Client: The target is nicotinamide-nucleotide adenylyltransferase from Methanobrevibacter.

Target sequence: MNKVRGILIGRMQPVHNGHMQIIDKILDEVDEIIIGIGSAQLSHEIKDPFTAGERILMMSQALAERDVDPSRYYIIPMQDINFNAIWVAHVKMITPPFSIVYSGNPLVKQLFSEEGFEVRQPPLYDRLHLSGTEVRKRILNDDNWQELVPDATVKILNEINGVNRLKNLSVKEISDI

Starting binder: SREEALKATKKALEAAEALLKYLKEETTKLKPELEEMARSGEITEDEMNDAMNRAYDVIDAAEDLEMYLIIRVKSLQ

Folding the sequences together gives this model.
Amino acid sequence: MNKVRGILIGRMQPVHNGHMQIIDKILDEVDEIIIGIGSAQLSHEIKDPFTAGERILMMSQALAERDVDPSRYYIIPMQDINFNAIWVAHVKMITPPFSIVYSGNPLVKQLFSEEGFEVRQPPLYDRLHLSGTEVRKRILNDDNWQELVPDATVKILNEINGVNRLKNLSVKEISDI
Amino acid sequence: SREEALKATKKALEAAEALLKYLKEETTKLKPELEEMARSGEITEDEMNDAMNRAYDVIDAAEDLEMYLIIRVKSLQ
């Protein structure tokens, strides 16, 4: 049997409700989804506070909370590659075969289209209110960041002391300025 | 001086907050306008999607700036 697989790549810093809404809608269109954890090499910075492993854990537990069958997804960390001409080949090397790319990024659309992939617009969600930056801003301000993320993300941040990590990183970044 | 830097940074933060509010308001109005233009054939669906994604990307950049300035204000107090 031929499985139809789509790929979605995002930083997930952290995993938030917008990511889960997109994934749910993509799973209505494909048999399996490849969830690429982008910029996997980055962590412990204000814009990228969480490791790829921590983000994988957030995603896998968030999917379990939504009763998504584990056979329907792959969670794959992806390092940044600074050579656009080989980037699609790199993605193909580290993933199961896929035929559909979900991206609104013009460069990603161009690179994958040149290689013959079908590129679809990711389902839209409330990007005005749901973003990684808004989550991180609320964390730093002791605001209600929990309402923007799955319970799994709340649990993982508590387990890794992620709120304190982000606050400490904000002091270090200021010192380096 | 630290006091002069704080004053300038607070002014920059106010400007960033105002810009972000404006961008969000205009993006909220933009979507139905682009959808109507795509339906009439004035633009393609791809052109509509590109415009919406660029608008969201600008908002993301503005949010990053605001967060940096919030952190900077706290450090200077």

Every structure and binding outcome discussed here is a computational prediction rather than a measurement.

The first candidate is p.Ile59Val, where binder Ile59 only grazes target Leu128. How does it fare?

Consultant: It is expected to be a stronger binder and becomes the running best. Val59, in the binder's second helix, rests against target Leu128, although binder Lys24 loses its contact with that leucine and binder Ile71 parts from target Ile174. Valine is one carbon smaller and may let the surfaces settle together more comfortably.

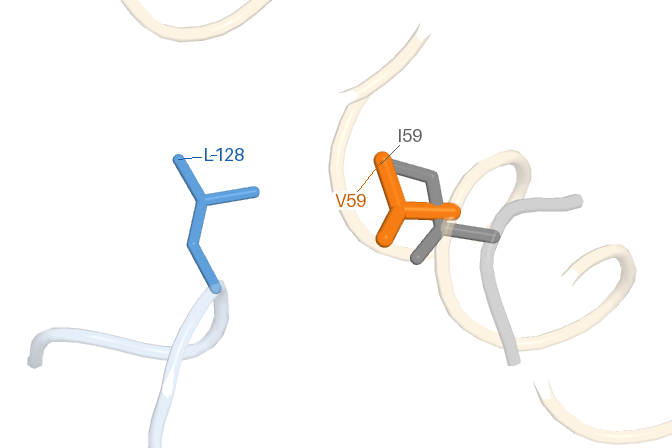
The p.Ile59Val change beside target Leu128, with the old side chain gray, the new one orange and target residues blue. These views use one predicted model apiece and draw its polar contacts as dashes; the text counts only contacts that most of the models share.

Client: What about p.Ser75Met? Binder Ser75 lies against target Ile174.

Consultant: Predicted binding is about the same, so serine stays. Methionine just brushes target Ser170, apparently finding little use for its length near the end of the second helix.

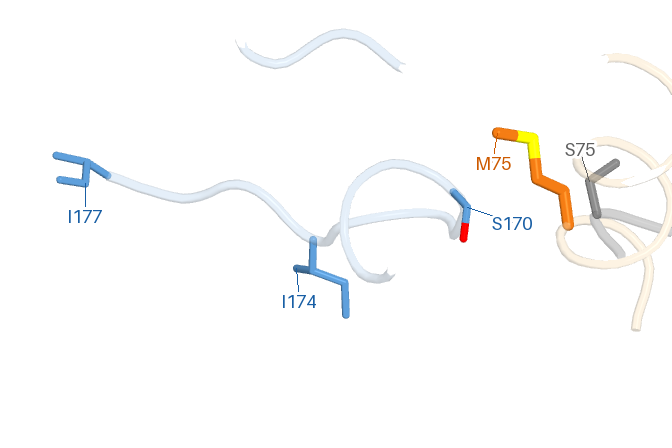
The p.Ser75Met change with target Ser170, Ile174 and Ile177.

Client: Binder Tyr56 leans on target Arg127 and Leu128. What does p.Tyr56Glu do?

Consultant: This candidate is expected to be a far weaker binder, so tyrosine is kept. It cannot be placed reliably on the target, leaving no new contacts to describe. Glutamate could in principle pair with arginine, but the broad aromatic ring probably supplies packing that a charge cannot replace.

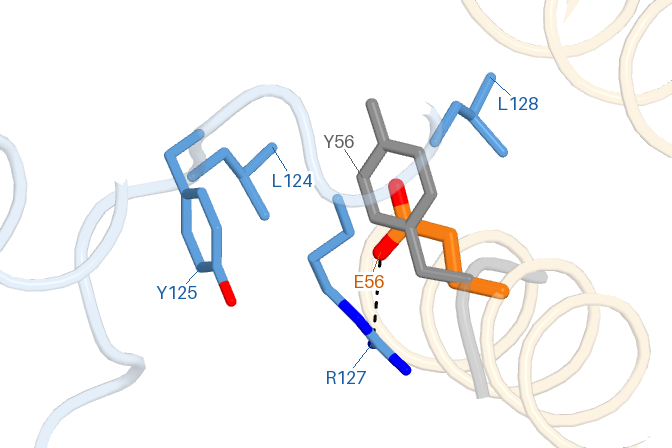
The p.Tyr56Glu change with target Leu124, Tyr125, Arg127 and Leu128.

Client: And p.Asn49Lys? Binder Asn49, earlier in the same helix, touches Leu124 in a target loop.

Consultant: A stronger binder is expected, and Lys49 joins the running best. It lies against both Gln121 and Leu124 of the target. The gain plausibly comes from lysine's long hydrocarbon stem, which offers more packing surface than asparagine does.

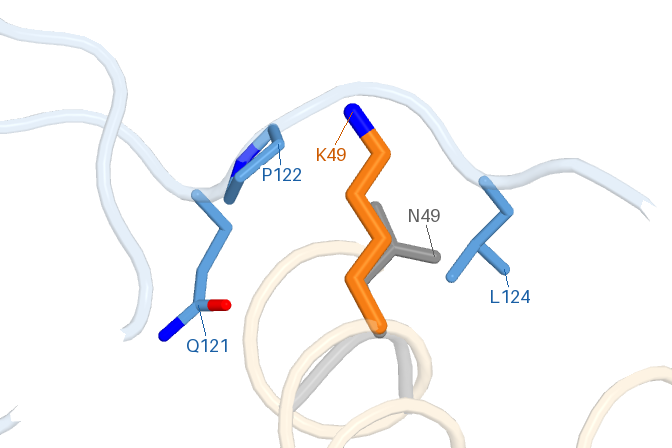
The p.Asn49Lys change with target Gln121, Pro122 and Leu124.

Client: How does p.Val59Arg compare, replacing the valine that rests on target Leu128?

Consultant: It is expected to be a much weaker binder, and Val59 remains. No dependable bound arrangement emerges. A spot where valine is preferred even to isoleucine probably has little room for a long, charged side chain, and nearby target Arg127 may repel it.

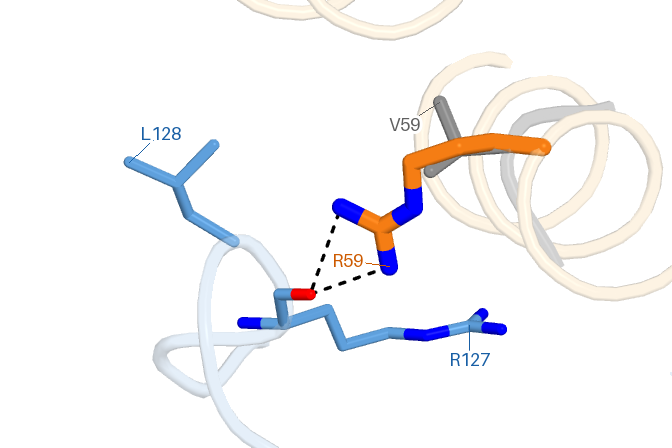
The p.Val59Arg change with target Arg127 and Leu128.

Client: Binder Met67 sits against Thr133, Arg136, Lys137 and Leu140 on a target helix. What happens with p.Met67Trp?

Consultant: Expected binding is essentially unchanged, so the running best keeps methionine. Tryptophan retains those partners and also reaches target Ile46, which shows that an added contact need not improve a prediction.

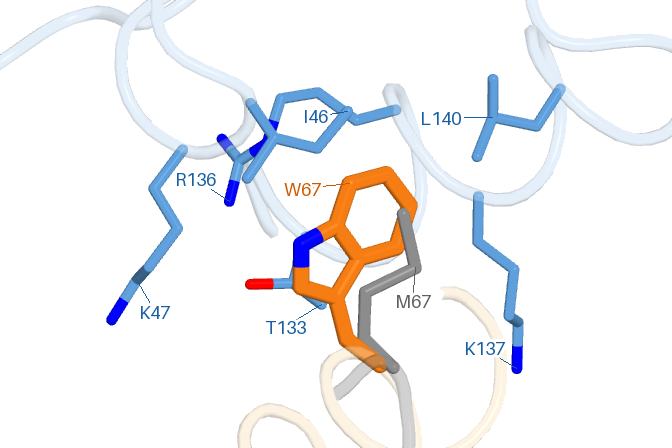
The p.Met67Trp change with target Ile46, Thr133, Arg136, Lys137 and Leu140.

Client: And p.Met67Phe, replacing that same methionine against the target helix?

Consultant: This one is expected to be a stronger binder, and Phe67 is carried forward. It touches the same target residues as tryptophan, including Ile46, so the contacts alone don't explain the difference. Perhaps the smaller, wholly nonpolar ring fits better among the target's hydrophobic side chains and the stems of its Arg136 and Lys137.

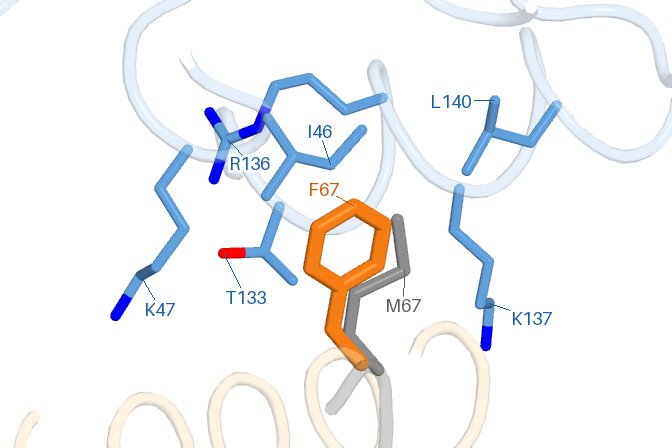
The p.Met67Phe change with target Ile46, Thr133, Arg136, Lys137 and Leu140.

Client: Binder Asp57 forms a salt bridge with target Arg127. What comes of p.Asp57Glu?

Consultant: The expectation is a weaker binder, so aspartate stays. Glutamate still makes the salt bridge, leaving the decline without an obvious cause. Its extra methylene may make the pairing more strained or more costly to hold still.

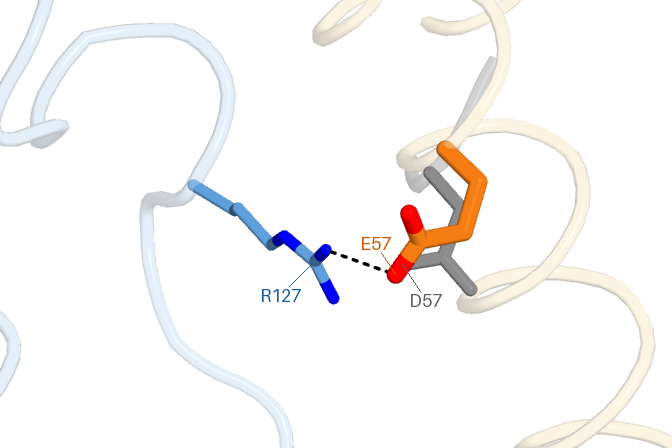
The p.Asp57Glu change with target Arg127.

Client: What about p.Phe67Glu? The binder's ring currently touches target Ile46, Thr133, Arg136, Lys137 and Leu140.

Consultant: That is expected to be a far weaker binder, and Phe67 is retained. The prediction offers no trustworthy placement. Despite its arginine and lysine, this target patch seems to want nonpolar bulk, and tucking a carboxylate into it would mean stripping away bound water.

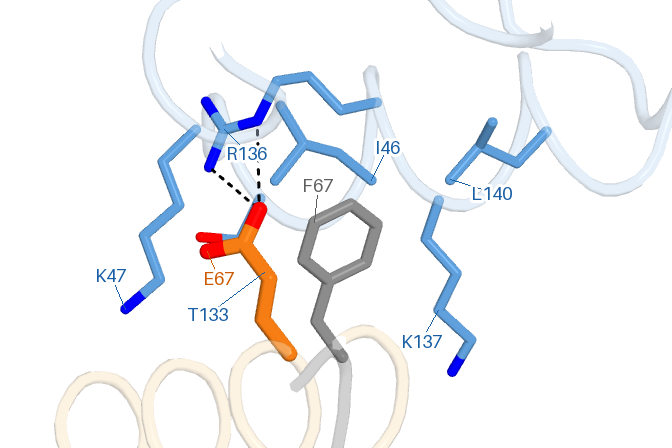
The p.Phe67Glu change with target Ile46, Thr133, Arg136, Lys137 and Leu140.

Client: Binder Lys74 makes only glancing contact with target Ser170. How does p.Lys74Thr do?

Consultant: It is expected to bind about equally well and is not adopted. Threonine has no lasting contact with the target, which suggests the lysine's light touch contributes little.

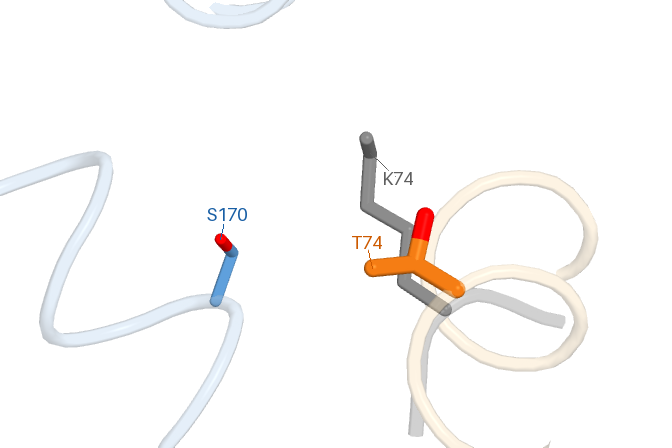
The p.Lys74Thr change with target Ser170.

Client: In the running best, Ser75 now just skims target Lys172 and Ile174. What does p.Ser75Tyr give?

Consultant: Predicted binding is comparable, so serine stays again. Tyrosine lies against Glu173 in a target loop, but this contact may be too peripheral to matter.

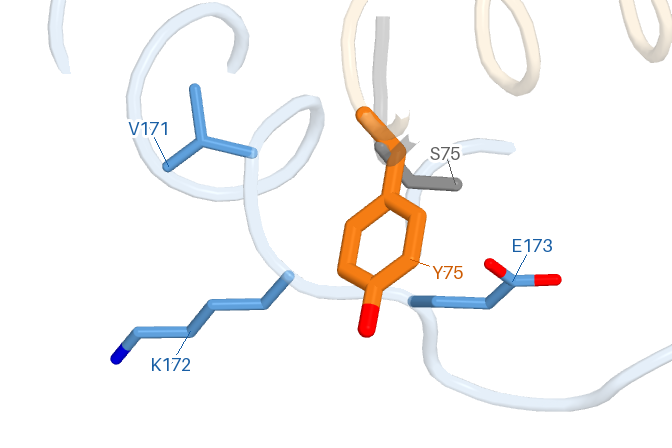
The p.Ser75Tyr change with target Val171, Lys172 and Glu173.

Client: And p.Lys49Leu, where binder Lys49 lies along target Gln121 and Leu124?

Consultant: Neither a stronger nor a weaker binder is expected, and Lys49 remains. Leucine keeps both partners, while binder Met48 loses its contact with target Leu124. Since an uncharged residue does as well, lysine's advantage over asparagine probably reflects packing more than charge.

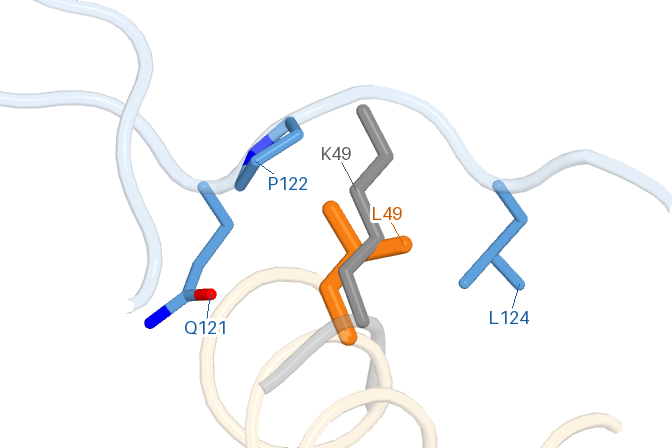
The p.Lys49Leu change with target Gln121, Pro122 and Leu124.

Client: What does p.Phe67Ser do, where the binder's ring spans target Ile46 and the helix from Thr133 to Leu140?

Consultant: A much weaker binder is expected, so phenylalanine keeps its place. Serine scarcely reaches target Thr133, and binder Ile70 also loses its contact with target Lys137. A small polar side chain likely leaves the patch uncovered and loosens the neighbouring packing.

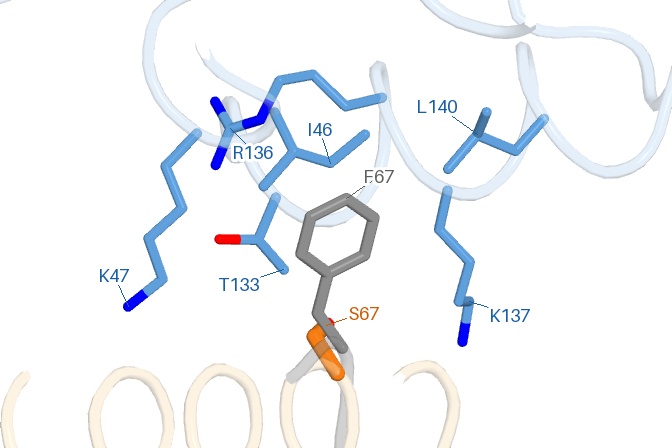
The p.Phe67Ser change with target Ile46, Thr133, Arg136, Lys137 and Leu140.

Client: Binder Leu76, near the end of the chain, has no consistent target partner. What about p.Leu76Glu?

Consultant: Expected binding holds level, and the change is set aside. Glutamate finds no stable partner either, so its charge presumably sits outside the interface.

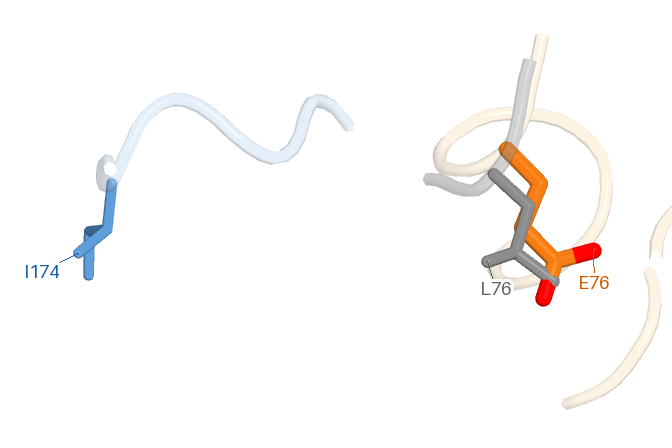
The p.Leu76Glu change with target Ile174.

Client: Binder Asp60 also has a salt bridge to target Arg127. How does p.Asp60Tyr turn out?

Consultant: It is expected to be a weaker binder, so Asp60 stays. Tyrosine hydrogen-bonds to target Tyr125 and Arg127 and to the backbone of target Arg127 and Leu130, while resting against the target's Arg127 and Ser131. All of that apparently fails to make up for the lost charge pair.

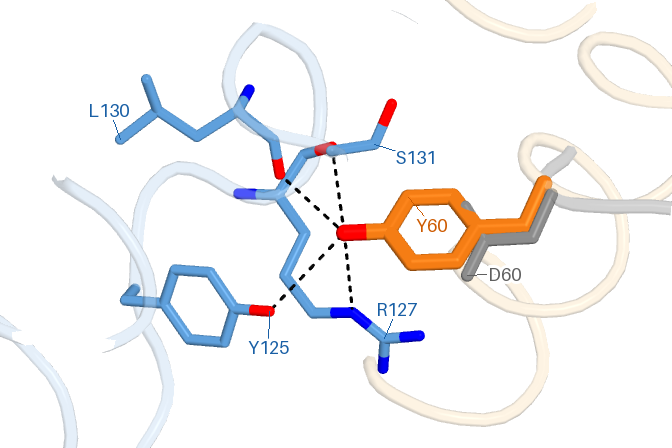
The p.Asp60Tyr change with target Tyr125, Arg127, Leu130 and Ser131.

Client: What about p.Leu76Trp, at that binder leucine with no regular target contact?

Consultant: It is predicted to bind much as before, and leucine is kept. Even this large ring makes no persistent contact, consistent with a position away from the binding surface.

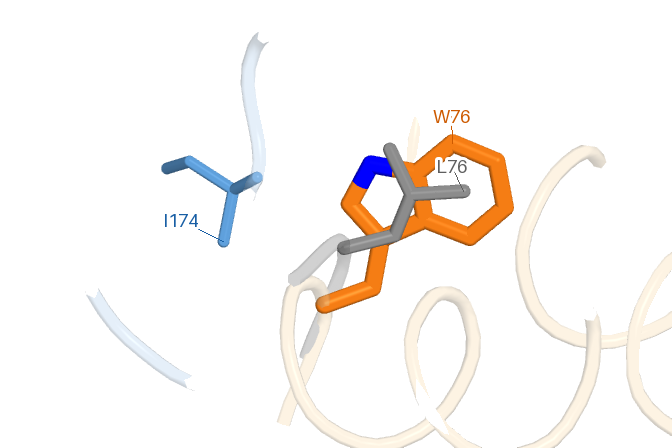
The p.Leu76Trp change with target Ile174.

Client: How does p.Glu63Ala + p.Lys74Arg fare? Binder Glu63 hydrogen-bonds to target Ser131 but sits near the like charge of target Glu134, and binder Lys74 grazes target Ser170.

Consultant: This candidate is expected to be a stronger binder, and both changes enter the running best. Ala63 only brushes target Thr133, while Arg74 lies against target Ser170 and hydrogen-bonds to it. Relief of charge repulsion, the arginine's new contact or both could be responsible. Neither change appears alone, so the credit can't be divided.

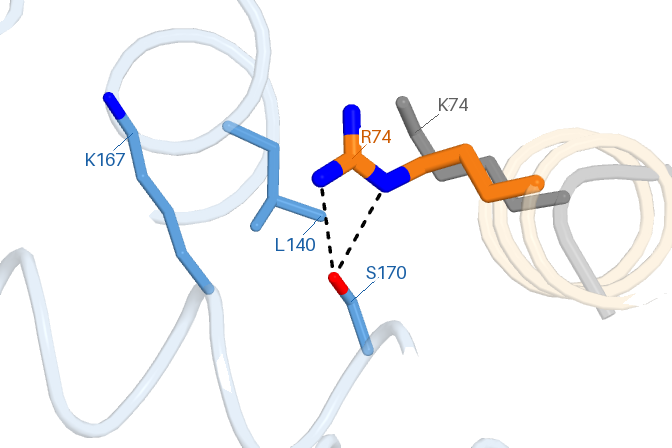
The p.Lys74Arg change with target Leu140, Lys167 and Ser170.

Client: Which design is best overall?

Consultant: The one carrying p.Asn49Lys + p.Ile59Val + p.Glu63Ala + p.Met67Phe + p.Lys74Arg. It is expected to be a far stronger binder than the start, and its interface is predicted with confidence.

Its sequence: SREEALKATKKALEAAEALLKYLKEETTKLKPELEEMARSGEITEDEMKDAMNRAYDVVDAAADLEFYLIIRVRSLQ

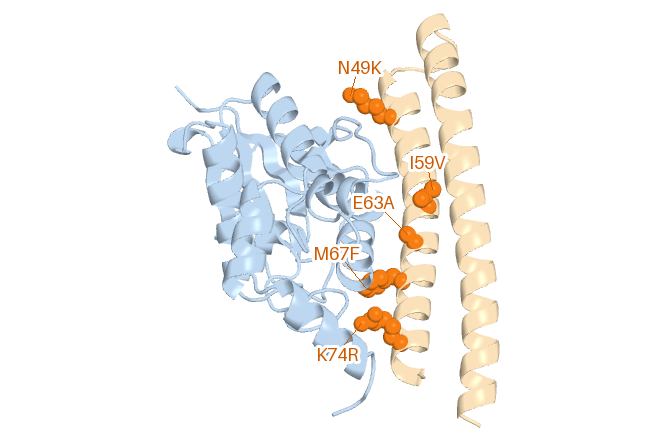
The whole final complex, with the target pale blue, the binder pale orange and side chains that differ from the start as orange spheres.

Client: So what does this target want from a binder?

Consultant: The predictions favor a helix that combines nonpolar packing with well-placed acids. On the binder, they favor phenylalanine at 67 for the patch around target Ile46 and Leu140, and aromatic Tyr56 and compact Val59 against target Leu128. Binder position 49 does best with hydrocarbon length, from lysine or leucine, against target Gln121 and Leu124. Binder Asp57 and Asp60 both pair with target Arg127, and binder Ala63 and Arg74 are favored together. In the modelled complex, binder Asp64 also hydrogen-bonds to target Thr133 and binder Glu66 pairs with target Lys137, though no candidate tests them.

The predictions weigh most heavily against glutamate at binder position 56, arginine at 59, and glutamate or serine at 67. They also disfavor lengthening Asp57 to glutamate or trading Asp60 for tyrosine. The changes tried at binder positions 75 and 76 make little predicted difference.